# Designing a minibinder for YhaK

The target is the pirin-like protein YhaK from Escherichia coli O157:H7.

Target sequence: MITTRTARQCGQADYGWLQARYTFSFGHYFDPKLLGYASLRVLNQEVLAPGAAFQPRTYPKVDILNVILDGEAEYRDSEGNHVQASAGEALLLSTQPGVSYSEHNLSKDKPLTRMQLWLDACPQRENPLIQKLALNMGKQHLIASPEGAMGSLQLRQQVWLHHIVLDKGESANFQLHGPRTYLQSIHGKFHALTHHEEKAALTCGDGAFIRDEANITLVADSPLRALLIDLPV

Starting binder sequence: GEEERLRKVREAIEELKRLIKENGHGPFKSIENLSDEDIKSIADFFSEDPDDGSDYAPLILILPRDPKKGNPNSFRPFTVQIPR

Predicted starting complex, target first:
Amino acid sequence: MITTRTARQCGQADYGWLQARYTFSFGHYFDPKLLGYASLRVLNQEVLAPGAAFQPRTYPKVDILNVILDGEAEYRDSEGNHVQASAGEALLLSTQPGVSYSEHNLSKDKPLTRMQLWLDACPQRENPLIQKLALNMGKQHLIASPEGAMGSLQLRQQVWLHHIVLDKGESANFQLHGPRTYLQSIHGKFHALTHHEEKAALTCGDGAFIRDEANITLVADSPLRALLIDLPV
Amino acid sequence: GEEERLRKVREAIEELKRLIKENGHGPFKSIENLSDEDIKSIADFFSEDPDDGSDYAPLILILPRDPKKGNPNSFRPFTVQIPR
């Protein structure tokens, strides 16, 4: 089953220093029907103005994945770590209670655009605090997984995340691990096809909830960049 | 049962509202008058989460002090425990 979540249905914010789209309840945006999807609690696309920063704050035990779309970011924590990520990279923060984190756009003249996901962490799991990966911009790139398979970022949760780049007319098929998957267009038009003849058309910034599908096929209707978030538990 | 669980969820939401106000954040109209259907939606989300053996799971909201400004230094987490 496919249920569309359009960019227009998401929460919106424009504070000057920050422009944001909130897929789930975040900031001033609260909808009791949109607290997350399985272990996925946050899916935000944000633009930080030149010189802007989120100041240090603490987090619950979550994995925070940042996909840098444009510009350059620096992530800092209260343990003294400073790590940079640029467009074409993904950076994972495996947060710990009592540690604060900040996110900085160090450019004086260019905005930072990034997608950010928060995933619940299993209480018993530990992994490296900070991990980074270069996106290969291929058709299907497994960029995060529970065991770090194929050089992917290692998560503290049963989640498989693919970064997807398709030319117009190309397709990709995904075998899903369980009952829930979230699709997110970064840019481009595509449609998703299920084994049950259900299809959904999505455009720039749109997403979709997928439930009870063993596989899906994506077909690009224009040059496509997207995330597929496989959330079996 | 279910009525008792929903009562506990509503109590957790009232505690969340108190914590937000005590820390000088808000007001946030979207959480002021949640219906019984809204409370059930919250409860159902946490009952569908992966079982980790806990009787409770955290509801976490990241809120600015002033919902209109979103000042960089004002975003803070507010957490309450929701019964599974």

All structures and binding effects here are predicted by computer, not measured.

1. The first mutant is P64L+K69W. Binder Pro64 grazes target Gly27 and His28, while Lys69 brushes target Tyr15 and Trp17. Following these changes, predicted binding is severely impaired, and the starting design remains the current lead. No reliable bound arrangement emerges, so contacts cannot show which change is responsible.

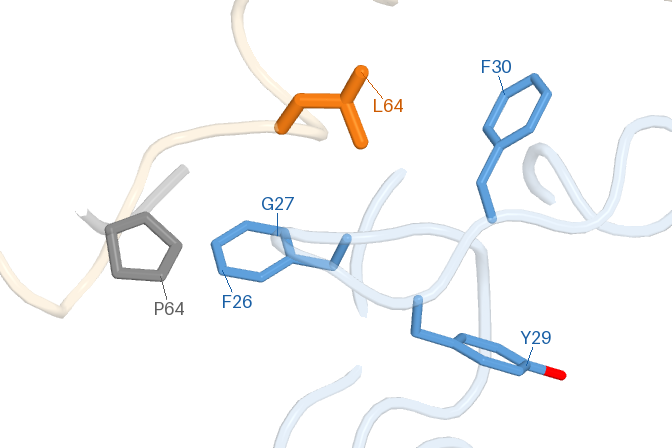
P64L near target Phe26, Gly27 and Phe30, with the old binder overlaid on the new pose (old side chain gray, new orange, target residues blue). Here and below, any dashes link polar atoms that lie close in one sampled model; a bond that most other predictions lack is treated as absent in the text.

2. In F28V+D49L, binder Phe28 starts against target His28, and Asp49 sits near target Asp120. The modelled complex is more stable, making this the current lead. Val28 and Leu49 touch the target only lightly, while binder Phe46 gains contact with target Leu35. Removing repulsion between the aspartates plausibly helps, though neither change is tested alone.

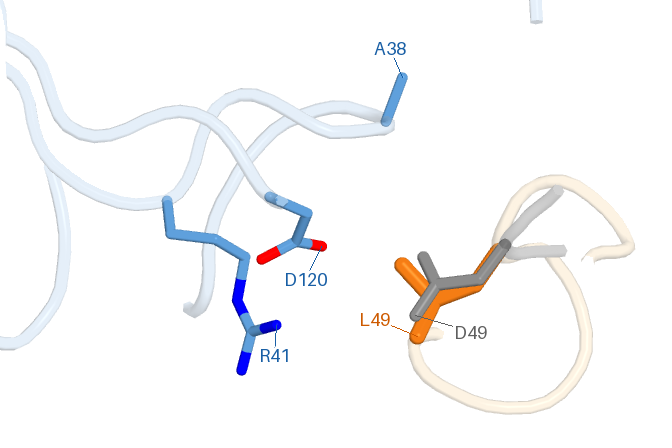
D49L beside target Ala38, Arg41 and Asp120.

3. I62M alters a residue in the binder's first strand that rests on target Phe26 and Trp118 and shares a backbone hydrogen bond with Gly27. The predicted consequence for complex formation is a slight gain, and the change is kept. Met62 preserves those interactions and adds target Arg57 and Tyr59, probably because its flexible side chain reaches farther.

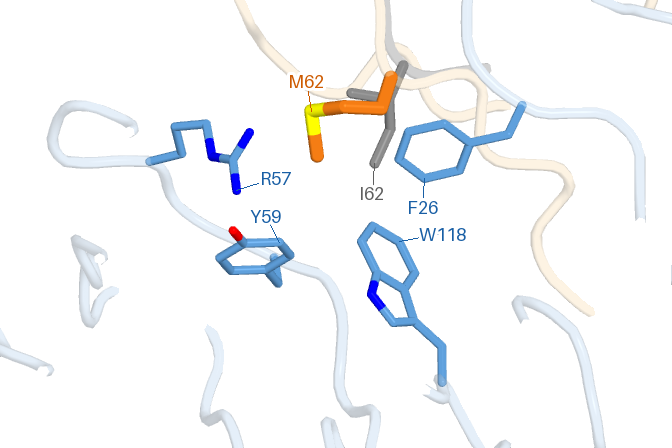
I62M among target Phe26, Arg57, Tyr59 and Trp118.

4. Next comes S30G+I31L+R65P. Binder loop residues Ser30 and Ile31 lie against target Phe30, with the serine hydrogen-bonding to its backbone; binder Arg65 has no lasting target contact. Predicted affinity holds about steady, and the current lead stays. Gly30 loses the hydrogen bond, Leu31 keeps the packing, and binder Leu61 gains target Phe26. Gains and losses may cancel.

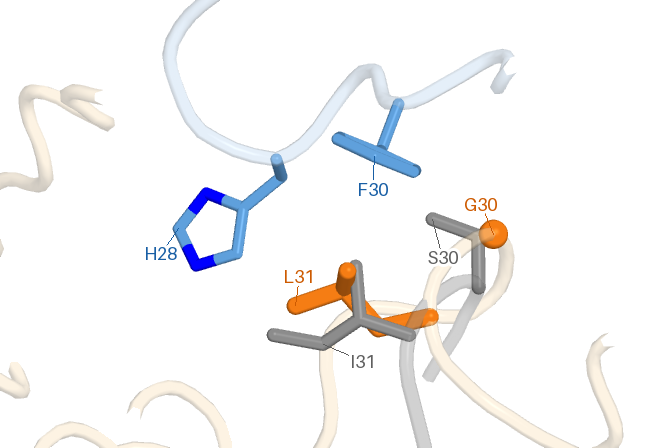
S30G+I31L beside target His28 and Phe30.

5. G26S+L61W replaces a loop glycine that skims target His28 and a strand leucine resting on target Phe30. The complex shows slightly impaired predicted binding, so the mutant is dropped. Trp61 adds target Ser25, but Ser26 makes no steady contact, and binder Ser30 loses its hydrogen bond. A disturbed loop may outweigh the added packing.

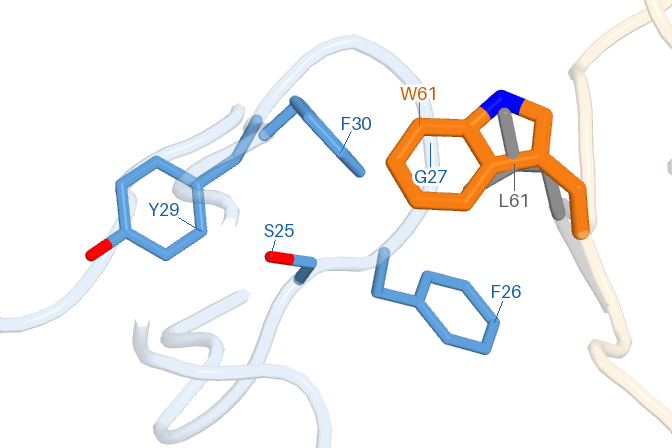
L61W with target Ser25, Phe26 and Phe30.

6. In F46L+P67V+P77F, the binder's helical Phe46 initially meets target Leu35 and Arg41, Pro67 meets target His28, and Pro77 grazes target Arg57 and Thr58. The modelled complex is far less stable, and the current lead stands. Phe77 reaches target Tyr59, Pro60 and Trp118, and Val67 adds a backbone hydrogen bond to target His28. However, Leu46 loses contact and the binder shifts, suggesting that these gains come at the expense of the overall fit.

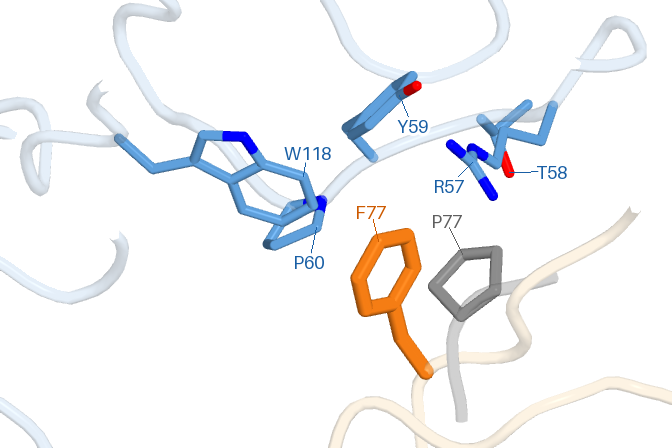
P77F near target Tyr59, Pro60 and Trp118.

7. S30G alone removes the serine that touches target Phe30 and hydrogen-bonds to its backbone. The computed result for complex formation is a loss, so the current lead is retained. Gly30 only brushes target Phe30 and Pro32. With its neighbors unchanged, the missing bond and a floppier loop are plausible costs.

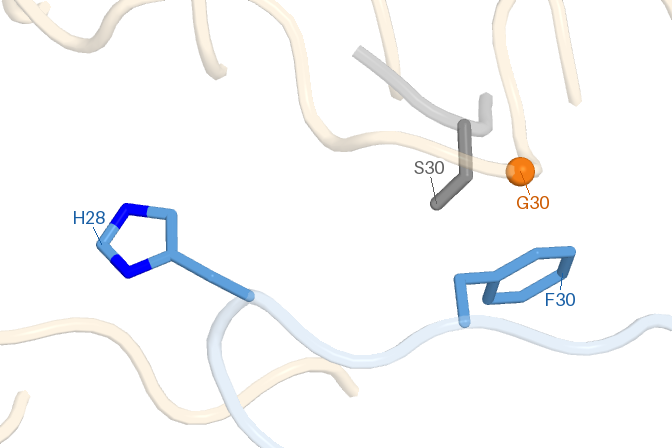
S30G beside target His28 and Phe30.

8. D38V+P72I changes a helix aspartate lying against target Pro32 and a loop proline lying against target Trp17. Predicted affinity falls, and neither change is kept. Val38 still meets target Pro32, while Ile72 trades the tryptophan contact for a backbone hydrogen bond to target Gln55. Binder Val28 and Ser30 also lose interactions, so the cost may be spread across the interface.

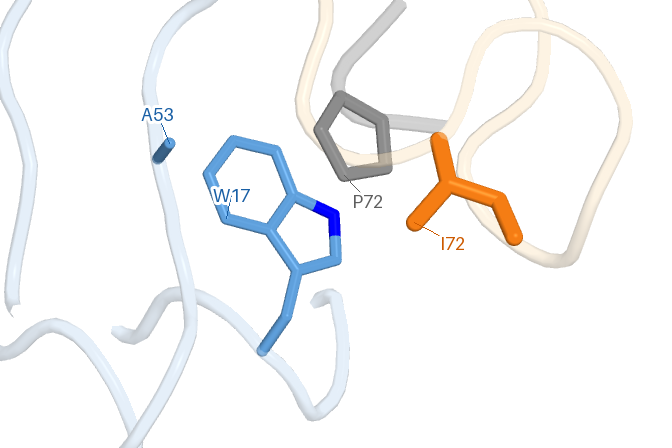
P72I near target Trp17 and Ala53.

9. S30G+I31L+L63V revisits the two loop residues on target Phe30 and shortens a strand leucine that contacts target Gly27 and His28. Following these changes, the complex shows improved predicted binding, and the mutant becomes the current lead. Gly30 and Val63 make only light contact, Leu31 holds target Phe30, and binder Leu61 gains target Ser25 and Phe26. Since S30G alone is unfavorable and S30G+I31L+R65P is neutral, Val63 may help the strand settle in this combination, though it is never tested alone.

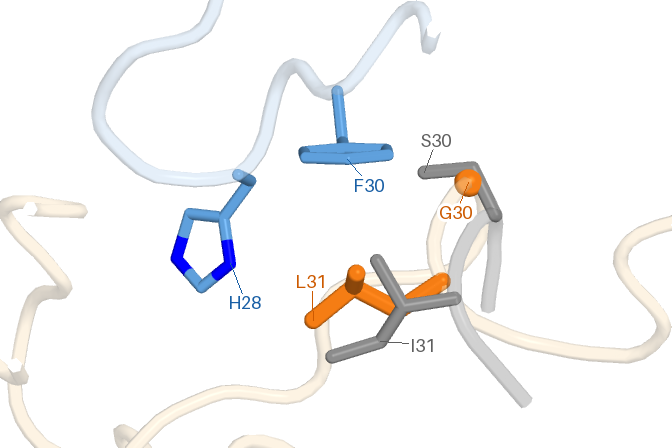
S30G+I31L with target His28 and Phe30.

10. P72Y replaces a loop proline that now only skims target Trp17. The modelled complex is about equally stable, so proline stays. Tyr72 rests on target Tyr15, but binder Pro27 and Pro64 lose interactions with target His28, perhaps offsetting the new aromatic contact.

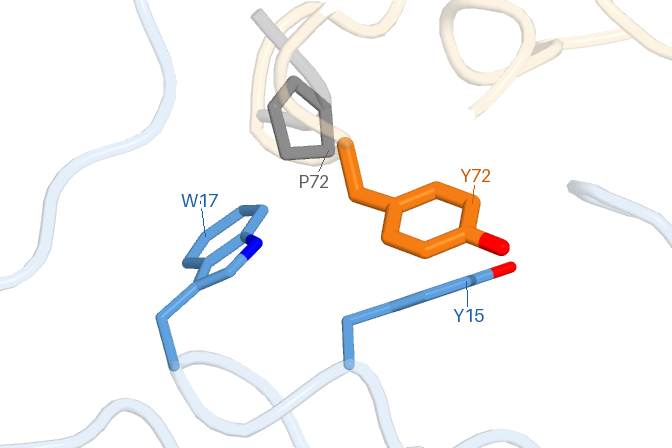
P72Y beside target Tyr15 and Trp17.

11. M62V+F75W alters both binder strands. Met62 contacts target Phe26, Arg57, Tyr59 and Trp118. Phe75 sits among target Tyr15, Trp17, Leu18, Phe26 and Phe54, with a backbone hydrogen bond to Arg57. The predicted effect on complex formation is a slight gain, and both changes carry forward. Val62 gives up target Arg57 and Tyr59 but keeps the backbone bond to Gly27. Trp75 loses its position's hydrogen bond, retains the packing and adds target Gly27. Its larger ring may fill this aromatic pocket better, though the two effects cannot be separated.

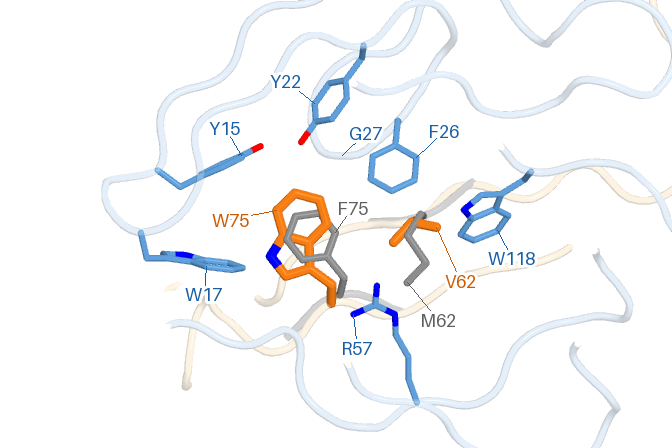
M62V+F75W among target Tyr15, Trp17, Phe26, Gly27 and Trp118.

12. G26L+G30V gives side chains to two loop glycines that lightly touch target His28 and Phe30, respectively. Computed affinity falls, and the glycines stay. Val30 settles against target Phe30, but Leu26 finds no steady partner, and binder Leu34 and Leu61 lose contacts. The extra bulk or stiffness may unsettle nearby packing.

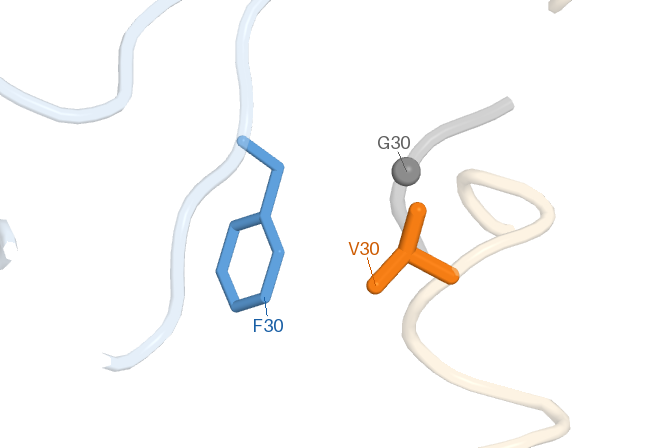
G30V beside target Phe30.

13. In V28I+W75L, binder Val28 starts in light contact with target Gly27, His28 and Phe30, while Trp75 fills the target's aromatic pocket. The complex shows greatly impaired predicted binding, leaving the current lead in place. There is no dependable bound structure to inspect, so contacts do not explain the drop.

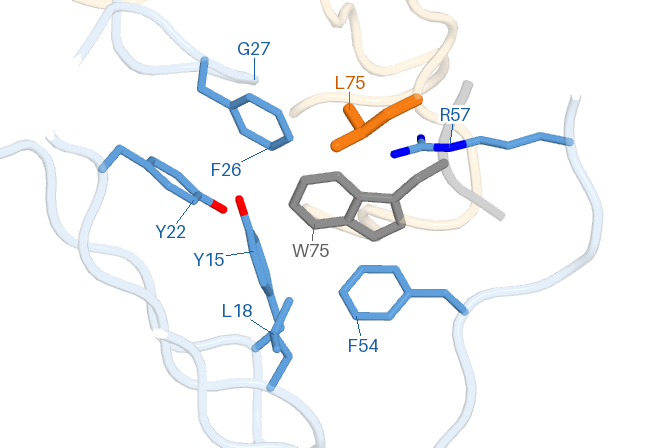
W75L near target Tyr15, Leu18, Phe26 and Phe54.

14. P50D+W75L pairs the same pocket change with replacement of a loop proline resting on target Val233. The modelled complex is about as stable as before, and the current lead stays. Asp50 keeps that contact, Leu75 retains only target Trp17 and Phe54, and binder Phe46 regains target Leu35 and Arg41. Leucine is apparently tolerable here, so the previous drop may involve Val28's replacement, or Asp50 may compensate in this mutant.

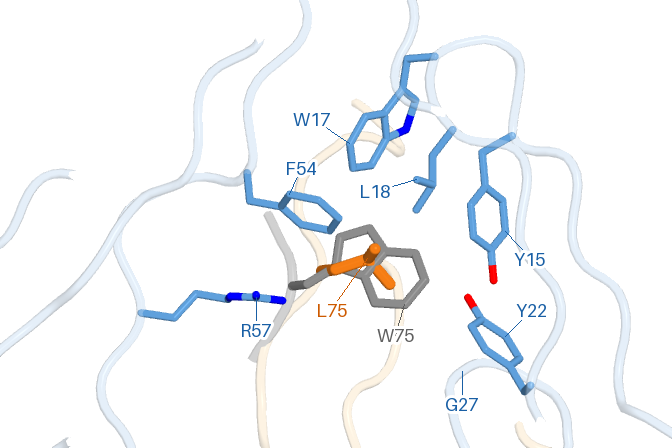
W75L near target Tyr15, Trp17, Leu18 and Phe54.

15. In L59F+N73F+P77W, binder Leu59 begins against target Leu35, Asn73 touches and hydrogen-bonds to target Trp17, and Pro77 meets target Arg57 and Pro60. Predicted affinity falls, and the mutant is set aside. Phe59 adds target Phe30, Phe73 cannot keep the hydrogen bond, and Trp77 spans target Thr58, Tyr59 and Pro60, bonding to the Thr58 backbone. Binder Pro58, Leu61 and Trp75 each lose an interaction, suggesting that the new rings displace their neighbors.

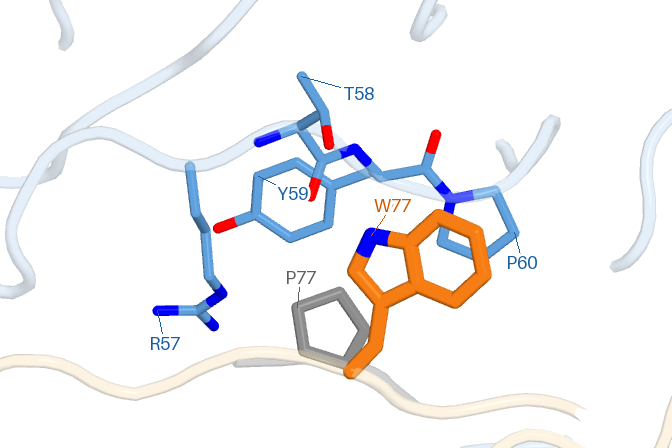
P77W beside target Arg57, Thr58, Tyr59 and Pro60.

The best design overall is mutant 11, which differs from the start by F28V+S30G+I31L+D49L+I62V+L63V+F75W. It is predicted to bind far better than the starting design, with a confidently modelled interface.

Final binder sequence: GEEERLRKVREAIEELKRLIKENGHGPVKGLENLSDEDIKSIADFFSELPDDGSDYAPLILVVPRDPKKGNPNSWRPFTVQIPR

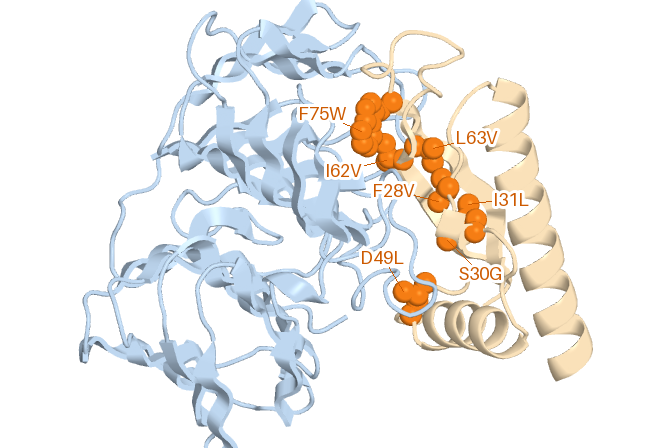
The whole final complex, with the target pale blue, the binder pale orange and side chains that differ from the start as orange spheres.

For YhaK, the predictions favor a largely hydrophobic interface built around the binder's first strand. Leu59, Ile60 and Leu61 supply nonpolar packing, while position 62 suits valine or methionine against target Phe26 and Trp118, with its backbone bonded to target Gly27. On the second strand, tryptophan or phenylalanine at 75 covers the pocket around target Trp17 and Phe54 more fully than leucine, which is tolerated in one of its two pairings. Nearby, polar binder Asn73 hydrogen-bonds to target Trp17.

The models also favor leucines at binder 31 and 34 against target Phe30, nonpolar Ile42 and Phe45 against target Leu35, and an uncharged residue at 49 near target Asp120. They disfavor S30G alone, along with combinations that replace binder Gly26, put a large aromatic ring at 77, or pair P64L with K69W, although those combinations leave individual blame uncertain. Throughout, extra contacts from a bigger side chain tend to bring little predicted benefit when interactions elsewhere are lost.